Engineer: The target is a TNase-like domain-containing protein from Candidatus Roizmanbacteria, or possibly one domain of it.

Target sequence: MGYLVFRLYGVNAPEVKESYFEEAKAFTQNLVLGKEISFEQETNYKVDKFGRELGYVFIDGVNLNIELVKNGLAKVVLYEKRAKIKYQDELLSAEKEAKQKRLGVWK

Starting minibinder: QSSSSTFTLRVDEFPTDEKESKKIAKEFIKKNPKKHKKALKEAKKNGDKELLKEFRRVENLNDDIYIAFKLISSKDPEAAASLKELLKRQQ

Predicted complex (target, then binder):
């Protein structure tokens, strides 16, 4: 049995010791398990130095990276000297909304 | 190598606990030992706390999605081709 390892680009979920780790994991599992997904690679950076595939996961047109942020289960991560990532505006908007609603990691 | 930017996959299994996640992380690190050794050496040499943090994330697979299945997991030719391409890249 083999596994594929992906990095959800532009976001950081809570670490195993942090609040909301299990919630973020369960949220992801509920959306993807038993489902067909579309993985879209980031245009300018497809594989990182660890060998992880970098990009965005869609389920029935719903972007998992954005939904995690929108629900306060991940924070947006951007690198100052890198090109704008594909869904940057959507990610930042989702994070602003999650902060305003004091969701998850923003409580 | 394929230049496709979008892959269709089916998620048949998802790690349910920390022990399983760490097992998968160890297997993944074993596939790319030189890359991990080089990155770790650089992080220690430069005192790079952010890169050391990223090592911990890889070891725990905090930010990753897992797709666990046997190689013959989809009858859709496009999904099967996507799977083969991605598995080849992670070897």
């Amino acid at each position: 049995m083999g596994y594929l390892v992906f990095r959800l680009y532009g976001v950081n979920a809570p670490e195993v010791k942090e609040s909301y780790f299990e919630e973020a994991k369960a949220f992801t599992q509920n959306l993807v398990l038993g489902k067909e997904i579309s993985f879209e690679q980031e245009t300018n950076y497809k594989v990182d130095k660890f060998g992880r595939e970098l990009g965005y996961v869609f389920i029935d047109g719903v972007n998992l990276n954005i939904e995690l942020v929108k629900n306060g289960l991940a924070k947006v991560v951007l690198y100052e000297k890198r090109a704008k990532i594909k869904y940057q505006d959507e990610l930042l908007s989702a994070e602003k909304e999650a902060k305003q609603k004091r969701l998850g990691v923003w409580k | 190598q394929s230049s496709s930017s979008t892959f269709t996959l089916r998620v048949d299994e998802f790690p349910t606990d920390e022990k399983e996640s760490k097992k998968i992380a160890k297997e993944f690190i074993k596939k790319n030992p030189k890359k991990h050794k080089k990155a770790l050496k650089e992080a220690k040499k430069n005192g790079d706390k952010e890169l050391l943090k990223e090592f911990r994330r890889v070891e725990n697979l905090n930010d990753d999605i897992y797709i666990a299945f046997k190689l013959i997991s989809s009858k859709d030719p496009e999904a099967a081709a996507s799977l083969k391409e991605l598995l080849k890249r992670q070897q």

Every structure and outcome here is a computational prediction, not a measurement.

The first step is Lys53→Gly, in the binder's third helix, where the lysine grazes target Glu15. Would it be expected to raise or lower predicted binding?

Analyst: Neither; predicted binding is about unchanged. Glycine makes no lasting contact, while binder Glu50 and Glu54 reach target Tyr79. The lysine probably contributes little, and the starting design remains the running best.

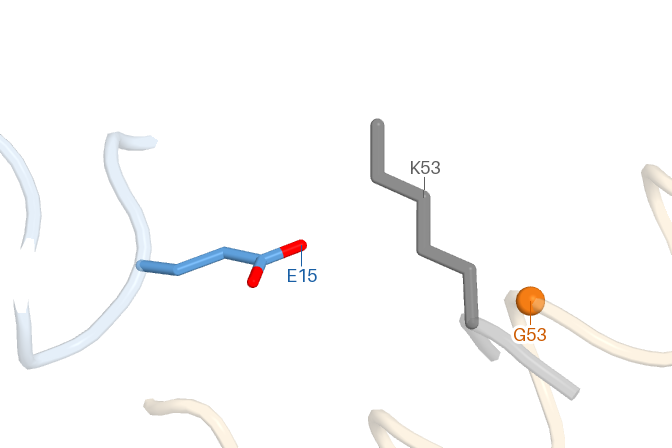
Lys53→Gly near target Glu15, with the old side chain gray, the new one orange and target residues blue. Each close-up shows one of several predicted models, with close polar atoms joined by dashes; the discussion ignores those that don't recur across predictions.

Engineer: I'm deciding whether to order Ser4→Thr. This binder loop serine only brushes target Gln41. Is it predicted to do better or worse?

Analyst: About the same in the prediction, so serine stays. Threonine also just brushes Gln41, and its extra methyl seems to find nothing to pack against.

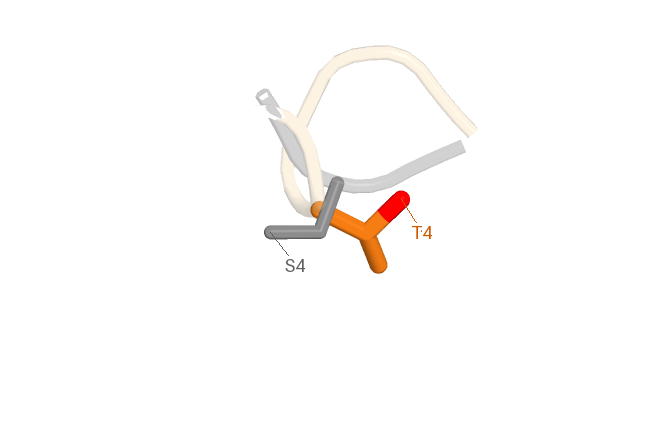
Ser4→Thr, with no target residue close enough to draw.

Engineer: Binder Ile67, in the second strand, rests on target Phe6, and Leu83 and Leu87, in the fifth helix, rest on target Leu4. Would Ile67→Met + Leu83→Glu + Leu87→Ile be a setback?

Analyst: More like standing still, the models say, so none is kept. Met67 bonds backbone to backbone with target Phe6 and packs against it and Leu8. Glu83 leaves the target and Ile87 hardly reaches Leu4, so gains and losses may cancel.

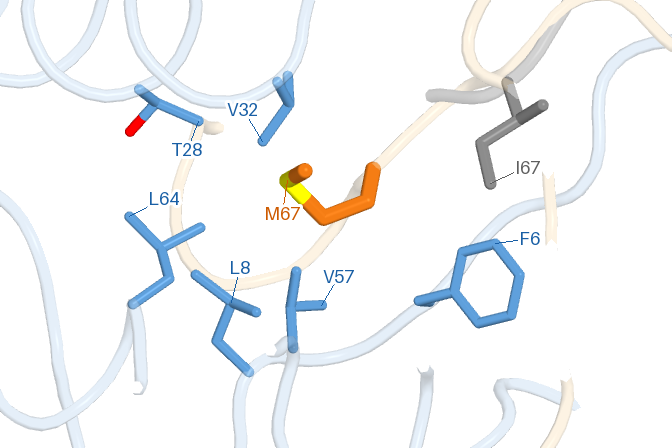
Ile67→Met, with the old binder laid onto the new pose, near target Phe6, Leu8, Thr28 and Val32.

Engineer: Is the binder predicted to be weaker or stronger with Asp63→Glu? This loop aspartate has no consistent target contact.

Analyst: Neither, as computed. The longer side chain brings its negative charge near target Glu15, an unfavorable pairing that seems to cost little here. Aspartate stays.

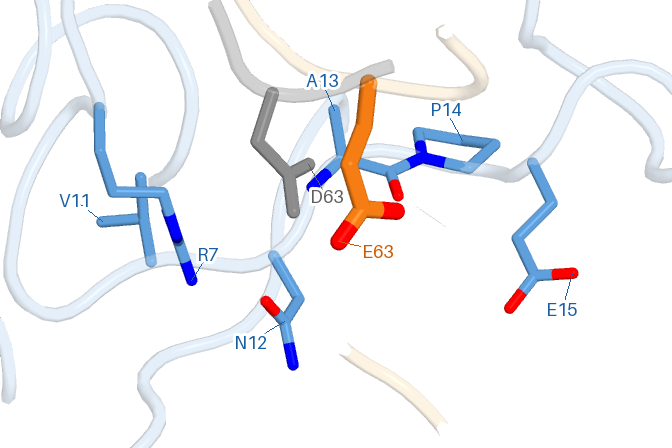
Asp63→Glu beside target Arg7, Asn12 and Glu15.

Engineer: In a binder loop, Asp12 skims target Leu33 and Pro15 skims Lys25. Binder Ile24, in the first helix, lies against target Tyr3. Does Asp12→Phe + Pro15→Asp + Ile24→Leu improve predicted binding, or is it a liability?

Analyst: It's a large predicted liability, and is dropped. The variant has no reliable placement on the target, so there are no contacts to interpret. Losing proline and exposing a phenylalanine might unsettle the loop, but no edit can be singled out.

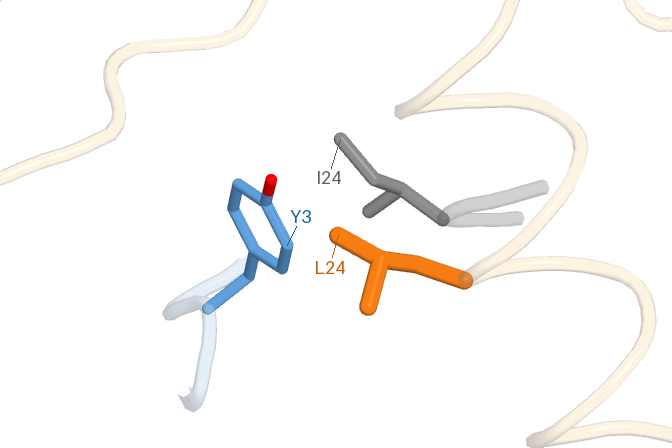
Ile24→Leu near target Tyr3, with the variant laid onto the earlier pose.

Engineer: Next is Phe7→Tyr + Phe14→Met + Tyr66→Pro. Binder Phe7, in the first strand, pairs its backbone with target Phe39 and touches Gln41. The loop's Phe14 covers target Lys25, Thr28, Gln29 and Val32, while Tyr66, in the second strand, has no regular contact. Would predicted binding rise or fall?

Analyst: Rise, most likely, and all three carry forward as the running best. Tyr7 keeps the backbone pairing, Met14 settles on target Gln29, Val32 and Leu33, and Pro66 meets Tyr3. Binder Asn60, Asn62 and Asp63 also gain contacts. Flexible methionine may suit that helical surface, and proline may stiffen the binder, but the credit belongs to the set.

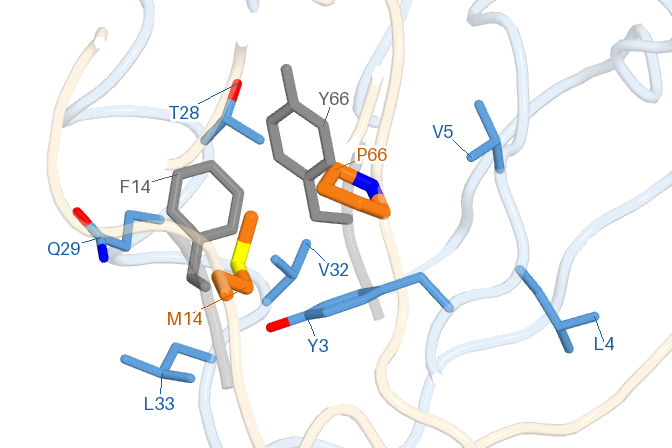
Phe14→Met and Tyr66→Pro, with target Tyr3, Gln29, Val32 and Leu33.

Engineer: Binder Asp64, in the second strand, touches target Val5 and forms a salt bridge with Arg52. Should I expect better or worse from Asp64→Ser?

Analyst: Expect about the same, so aspartate remains. Serine scarcely reaches either residue, but the strand adjusts: binder Ile67 replaces Ile65 in bonding to target Phe6's backbone. That rearrangement may offset the missing salt bridge.

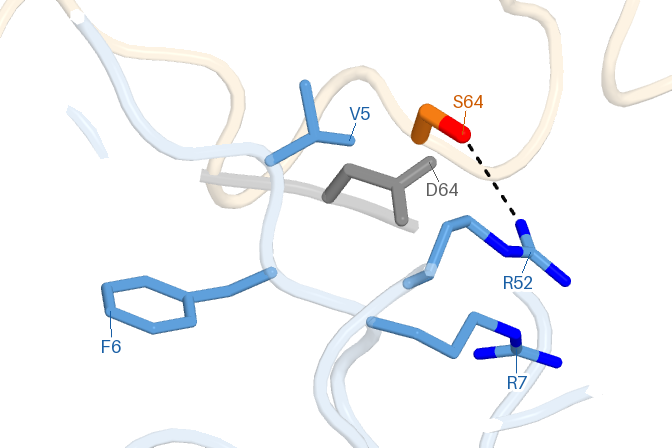
Asp64→Ser near target Val5, Phe6, Arg7 and Arg52.

Engineer: Would Val58→Gln be a step backward? This valine, in the binder's third helix, sits against target Phe50 and Arg52.

Analyst: Yes, predicted binding worsens, and valine stays. Glutamine touches the same residues, but the binder shifts. Its Glu54 comes off target Phe50, and its Arg57 loses Asn12 and Ala13. A compact nonpolar side chain probably seats this helix better than a longer polar one.

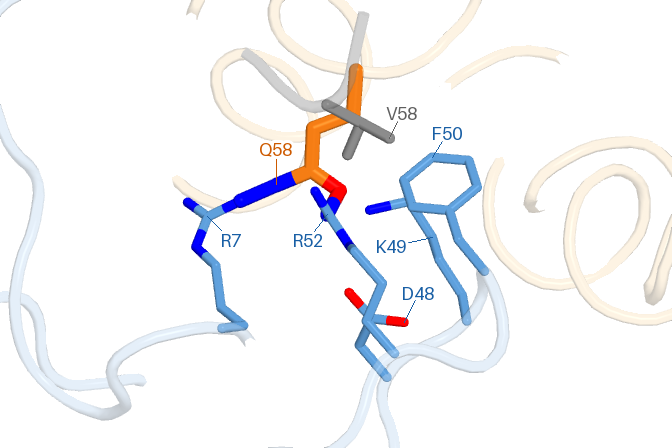
Val58→Gln beside target Phe50 and Arg52.

Engineer: Is the binder expected to be weaker or stronger with Leu9→Lys? Its Leu9, in the first strand, packs against target Phe6 and pairs its backbone with Ile37.

Analyst: Far weaker by prediction, with no dependable bound arrangement, so leucine stays. Lysine would put a charge among nonpolar side chains, and the cost of stripping away its water likely undermines the strand pairing.

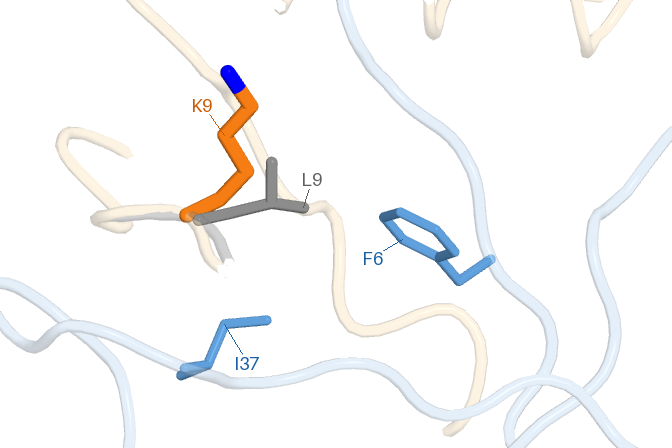
Leu9→Lys beside target Phe6 and Ile37.

Engineer: Binder Phe69, in the fourth helix, bonds to target Gly2's backbone and lies across Gly2, Tyr3 and Leu4. Is Phe69→Met an improvement or a liability?

Analyst: A predicted improvement, and it joins the running best. Methionine keeps the backbone bond, though its own packing is less evident. Binder Glu27 gains target Tyr3 and Glu54 packs against Arg52, while some other contacts fade. A pliable side chain may let the neighbors settle, but the contacts offer no clear explanation.

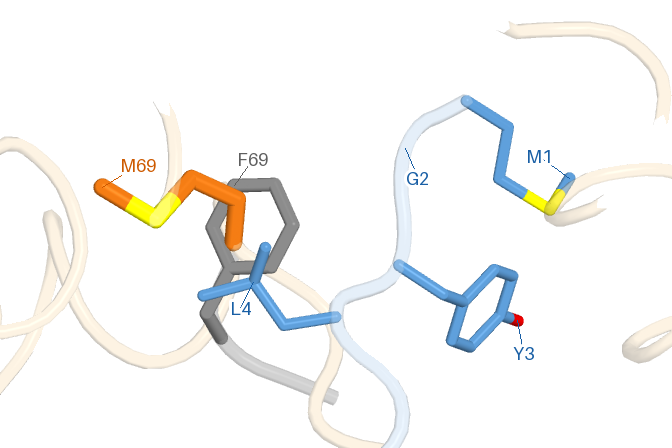
Phe69→Met beside target Met1, Gly2, Tyr3 and Leu4.

Engineer: Now Asp64→Ser again, with Met69 present. The aspartate still touches target Val5 and pairs with Arg52. Would the edit raise or lower predicted binding?

Analyst: It is predicted to lower it, so it isn't kept. Serine moves over to target Pro14 and Phe21, giving up Arg52. Salt bridges from binder Arg56 to target Glu15 and binder Asp63 to target Arg7 also disappear. Since this edit was neutral earlier, its cost seems to depend on how the surrounding residues readjust.

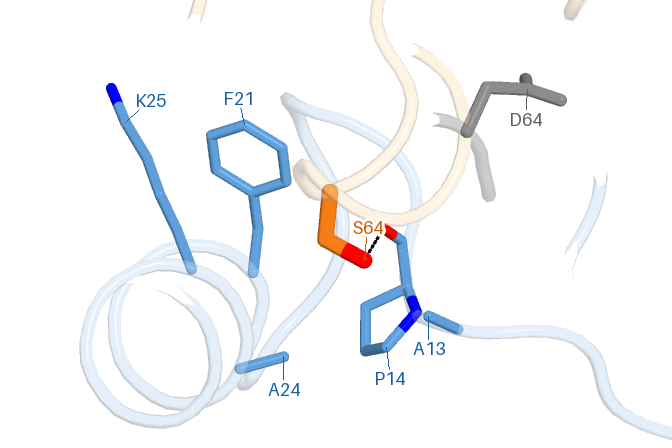
Asp64→Ser, with the old binder laid onto the new pose, near target Pro14, Phe21 and Lys25.

Engineer: I'm considering Leu9→Phe + Asn62→Ile + Ile72→Leu. Binder Leu9 sits on target Phe6 and Ile37, the loop's Asn62 hydrogen-bonds to target Pro14's backbone, and Ile72, in the fourth helix, makes no steady contact. Better or worse in the prediction?

Analyst: Worse; modelled binding drops, and the set is discarded. Phe9 preserves leucine's contacts, Ile62 trades the hydrogen bond for packing on target Ala13, Glu15 and Phe21, and Leu72 grazes Leu4. Binder Glu27 loses target Tyr3, but nothing clearly identifies the cause.

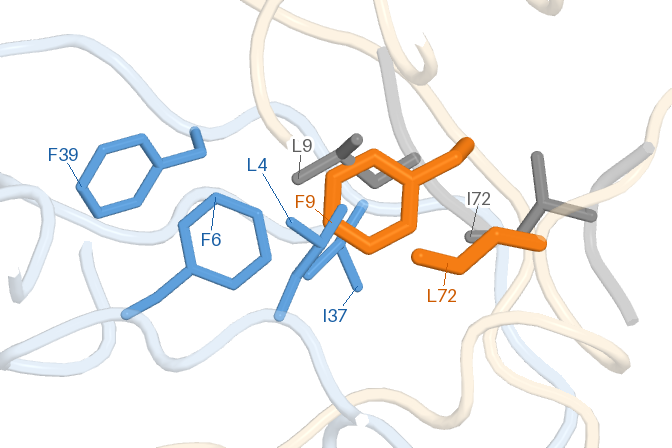
Leu9→Phe and Ile72→Leu, with target Leu4, Phe6, Ile37 and Phe39.

Engineer: Would Tyr7→Phe + Met14→Leu + Asn62→Ala set the binder back? Its Tyr7 pairs with target Phe39, Met14 covers Gln29, Val32 and Leu33, and Asn62 bonds to Pro14.

Analyst: Yes, binding is expected to worsen, so the running best stands. Phe7 retains the pairing and touches target Gln41, but Leu14 misses Val32, and Ala62 merely brushes Ala13. Thinner packing and the lost hydrogen bond could both contribute.

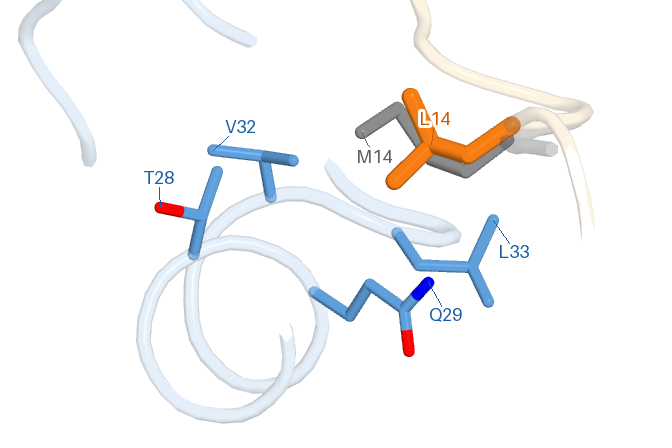
Met14→Leu beside target Thr28, Gln29, Val32 and Leu33.

Engineer: Binder Arg57, in the third helix, touches target Asn12, hydrogen-bonds to Ala13's backbone and forms a salt bridge with Glu15. Is modelled binding weaker or stronger with Arg57→Met?

Analyst: Much weaker in the models, so arginine stays. Methionine gives up all those contacts and rests against target Arg7. It has length but neither charge nor hydrogen-bond donors, which this polar target loop appears to need.

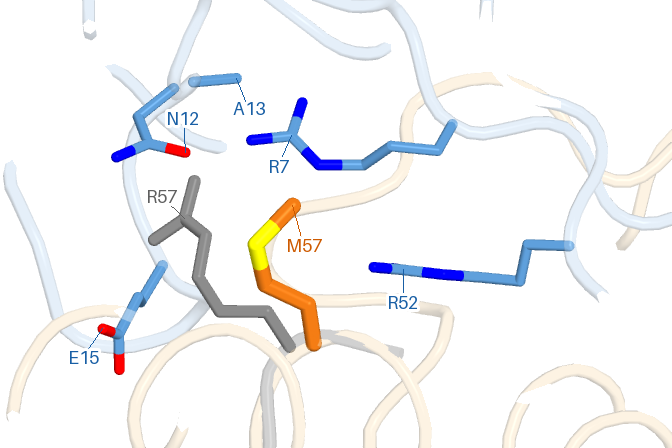
Arg57→Met among target Arg7, Asn12, Ala13 and Glu15.

Engineer: Does Ala68→Pro help or hurt? The alanine, in the binder's second strand, contacts target Tyr3.

Analyst: It helps predicted binding and enters the running best. Proline also lies against Tyr3, and binder Phe28 now joins it there, although binder Leu51 leaves target Phe50. Proline's ring suits an aromatic face and restricts the backbone, which may hold this segment in its bound shape.

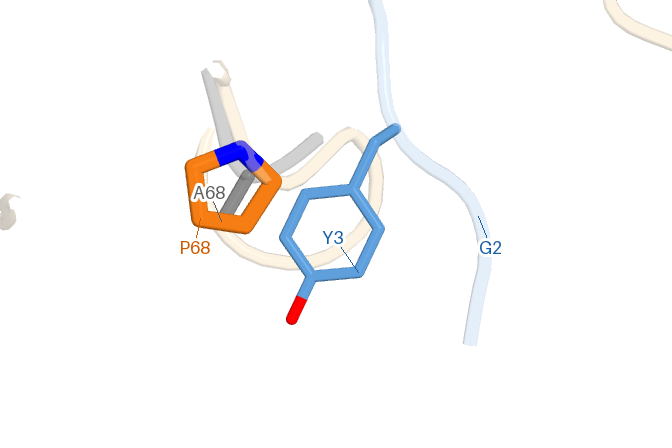
Ala68→Pro beside target Gly2 and Tyr3.

Engineer: Next is Leu9→Phe + Asn62→Ile + Lys70→Arg. Binder Leu9 still rests on target Phe6 and Ile37. Asn62 now bonds to the backbone of target Ala13 and Pro14 and touches Glu15, while Lys70, in the fourth helix, meets target Met1. Would computed binding go up or down?

Analyst: Neither, most likely, so none is adopted. Phe9 and Arg70 reproduce the old contacts, and Ile62 packs on target Ala13, Glu15 and Phe21. Position 9 seems able to hold a larger nonpolar residue, at least in this combination.

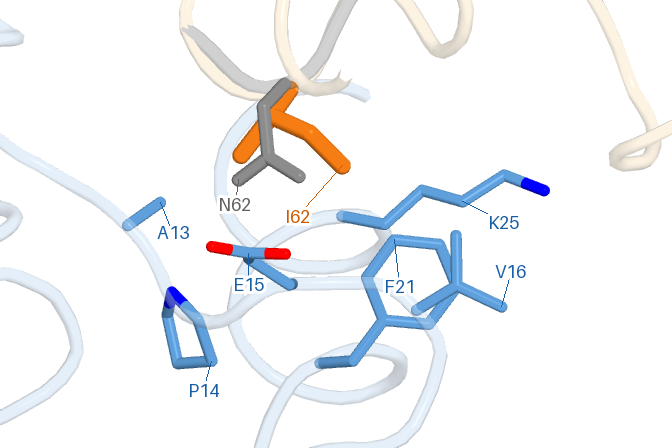
Asn62→Ile beside target Ala13, Pro14, Glu15 and Phe21.

Engineer: What about ordering Ile24→Ala + His36→Tyr + Glu54→Lys? Binder Ile24 touches target Tyr3, and His36, in the second helix, touches Phe50. Glu54, in the third, also meets Phe50 and forms salt bridges with target Arg7 and Arg52. Is it expected to do better or worse?

Analyst: Far worse in the prediction, and nothing carries forward. Ala24 and Tyr36 keep their partners, but Lys54 loses its hold on the target. Placing a positive charge beside the arginines is the likeliest cause, though that edit isn't tested alone.

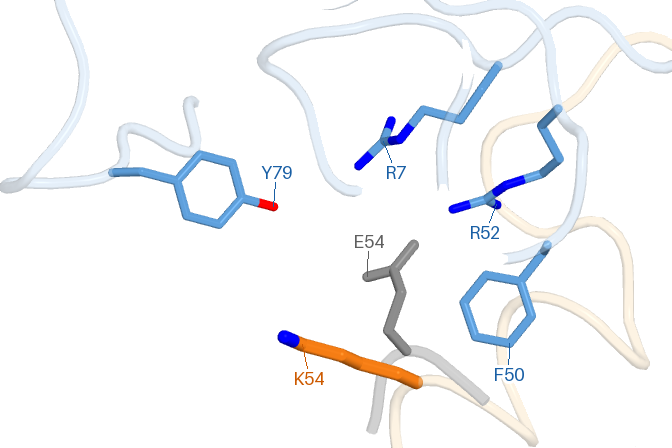
Glu54→Lys near target Arg7, Phe50, Arg52 and Tyr79.

Engineer: Would Asn62→Ile alone be a step backward? The binder's asparagine still bonds to target Ala13 and Pro14 and touches Glu15.

Analyst: No, predicted binding holds about level, and asparagine stays. Isoleucine again packs on target Ala13, Glu15 and Phe21, apparently making up for the hydrogen bonds it cannot form.

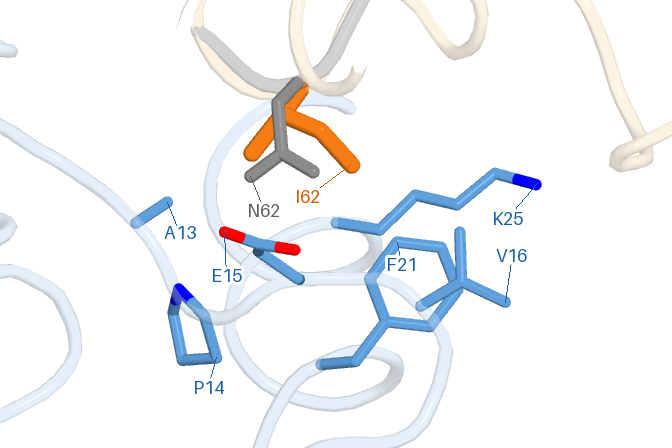
Asn62→Ile with target Ala13, Pro14, Glu15, Val16 and Phe21.

Engineer: Which design is best overall?

Analyst: The one carrying Phe7→Tyr + Phe14→Met + Tyr66→Pro + Ala68→Pro + Phe69→Met. It is predicted to bind far better than the start, with a confidently modelled interface.

Final sequence: QSSSSTYTLRVDEMPTDEKESKKIAKEFIKKNPKKHKKALKEAKKNGDKELLKEFRRVENLNDDIPIPMKLISSKDPEAAASLKELLKRQQ

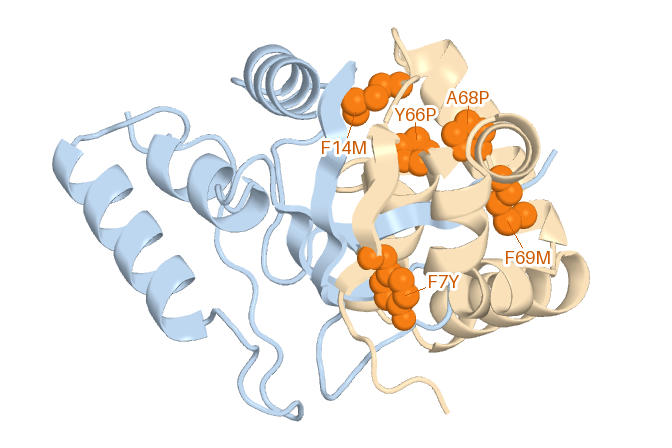
The whole final complex, with the target pale blue, the binder pale orange and side chains that differ from the start as orange spheres.

Engineer: What does this target want from a binder?

Analyst: The predictions favor backbone pairing along the target's strands: binder residues 5 to 11 along target Gly34 to Gln41, and residues 65 to 69 along target Gly2 to Phe6.

They also favor nonpolar side chains at binder position 9, against target Phe6 and Ile37, and at 58, where compact valine meets target Phe50 alongside binder Phe28. Proline at 68 and methionine at 69 each help near target Tyr3. Tyr7, Met14 and Pro66 are supported only as a group.

Charges that complement the target are favored too: binder Arg57 facing Glu15, Glu54 facing Arg7 and Arg52, and Asp64 facing Arg52, though that last pairing matters only in some backgrounds. Binder positions 4, 53 and 62 tolerate the single edits tried.

The models argue against a charge at position 9, a longer polar residue at 58, removing Arg57 and, less certainly, reversing the charge at 54.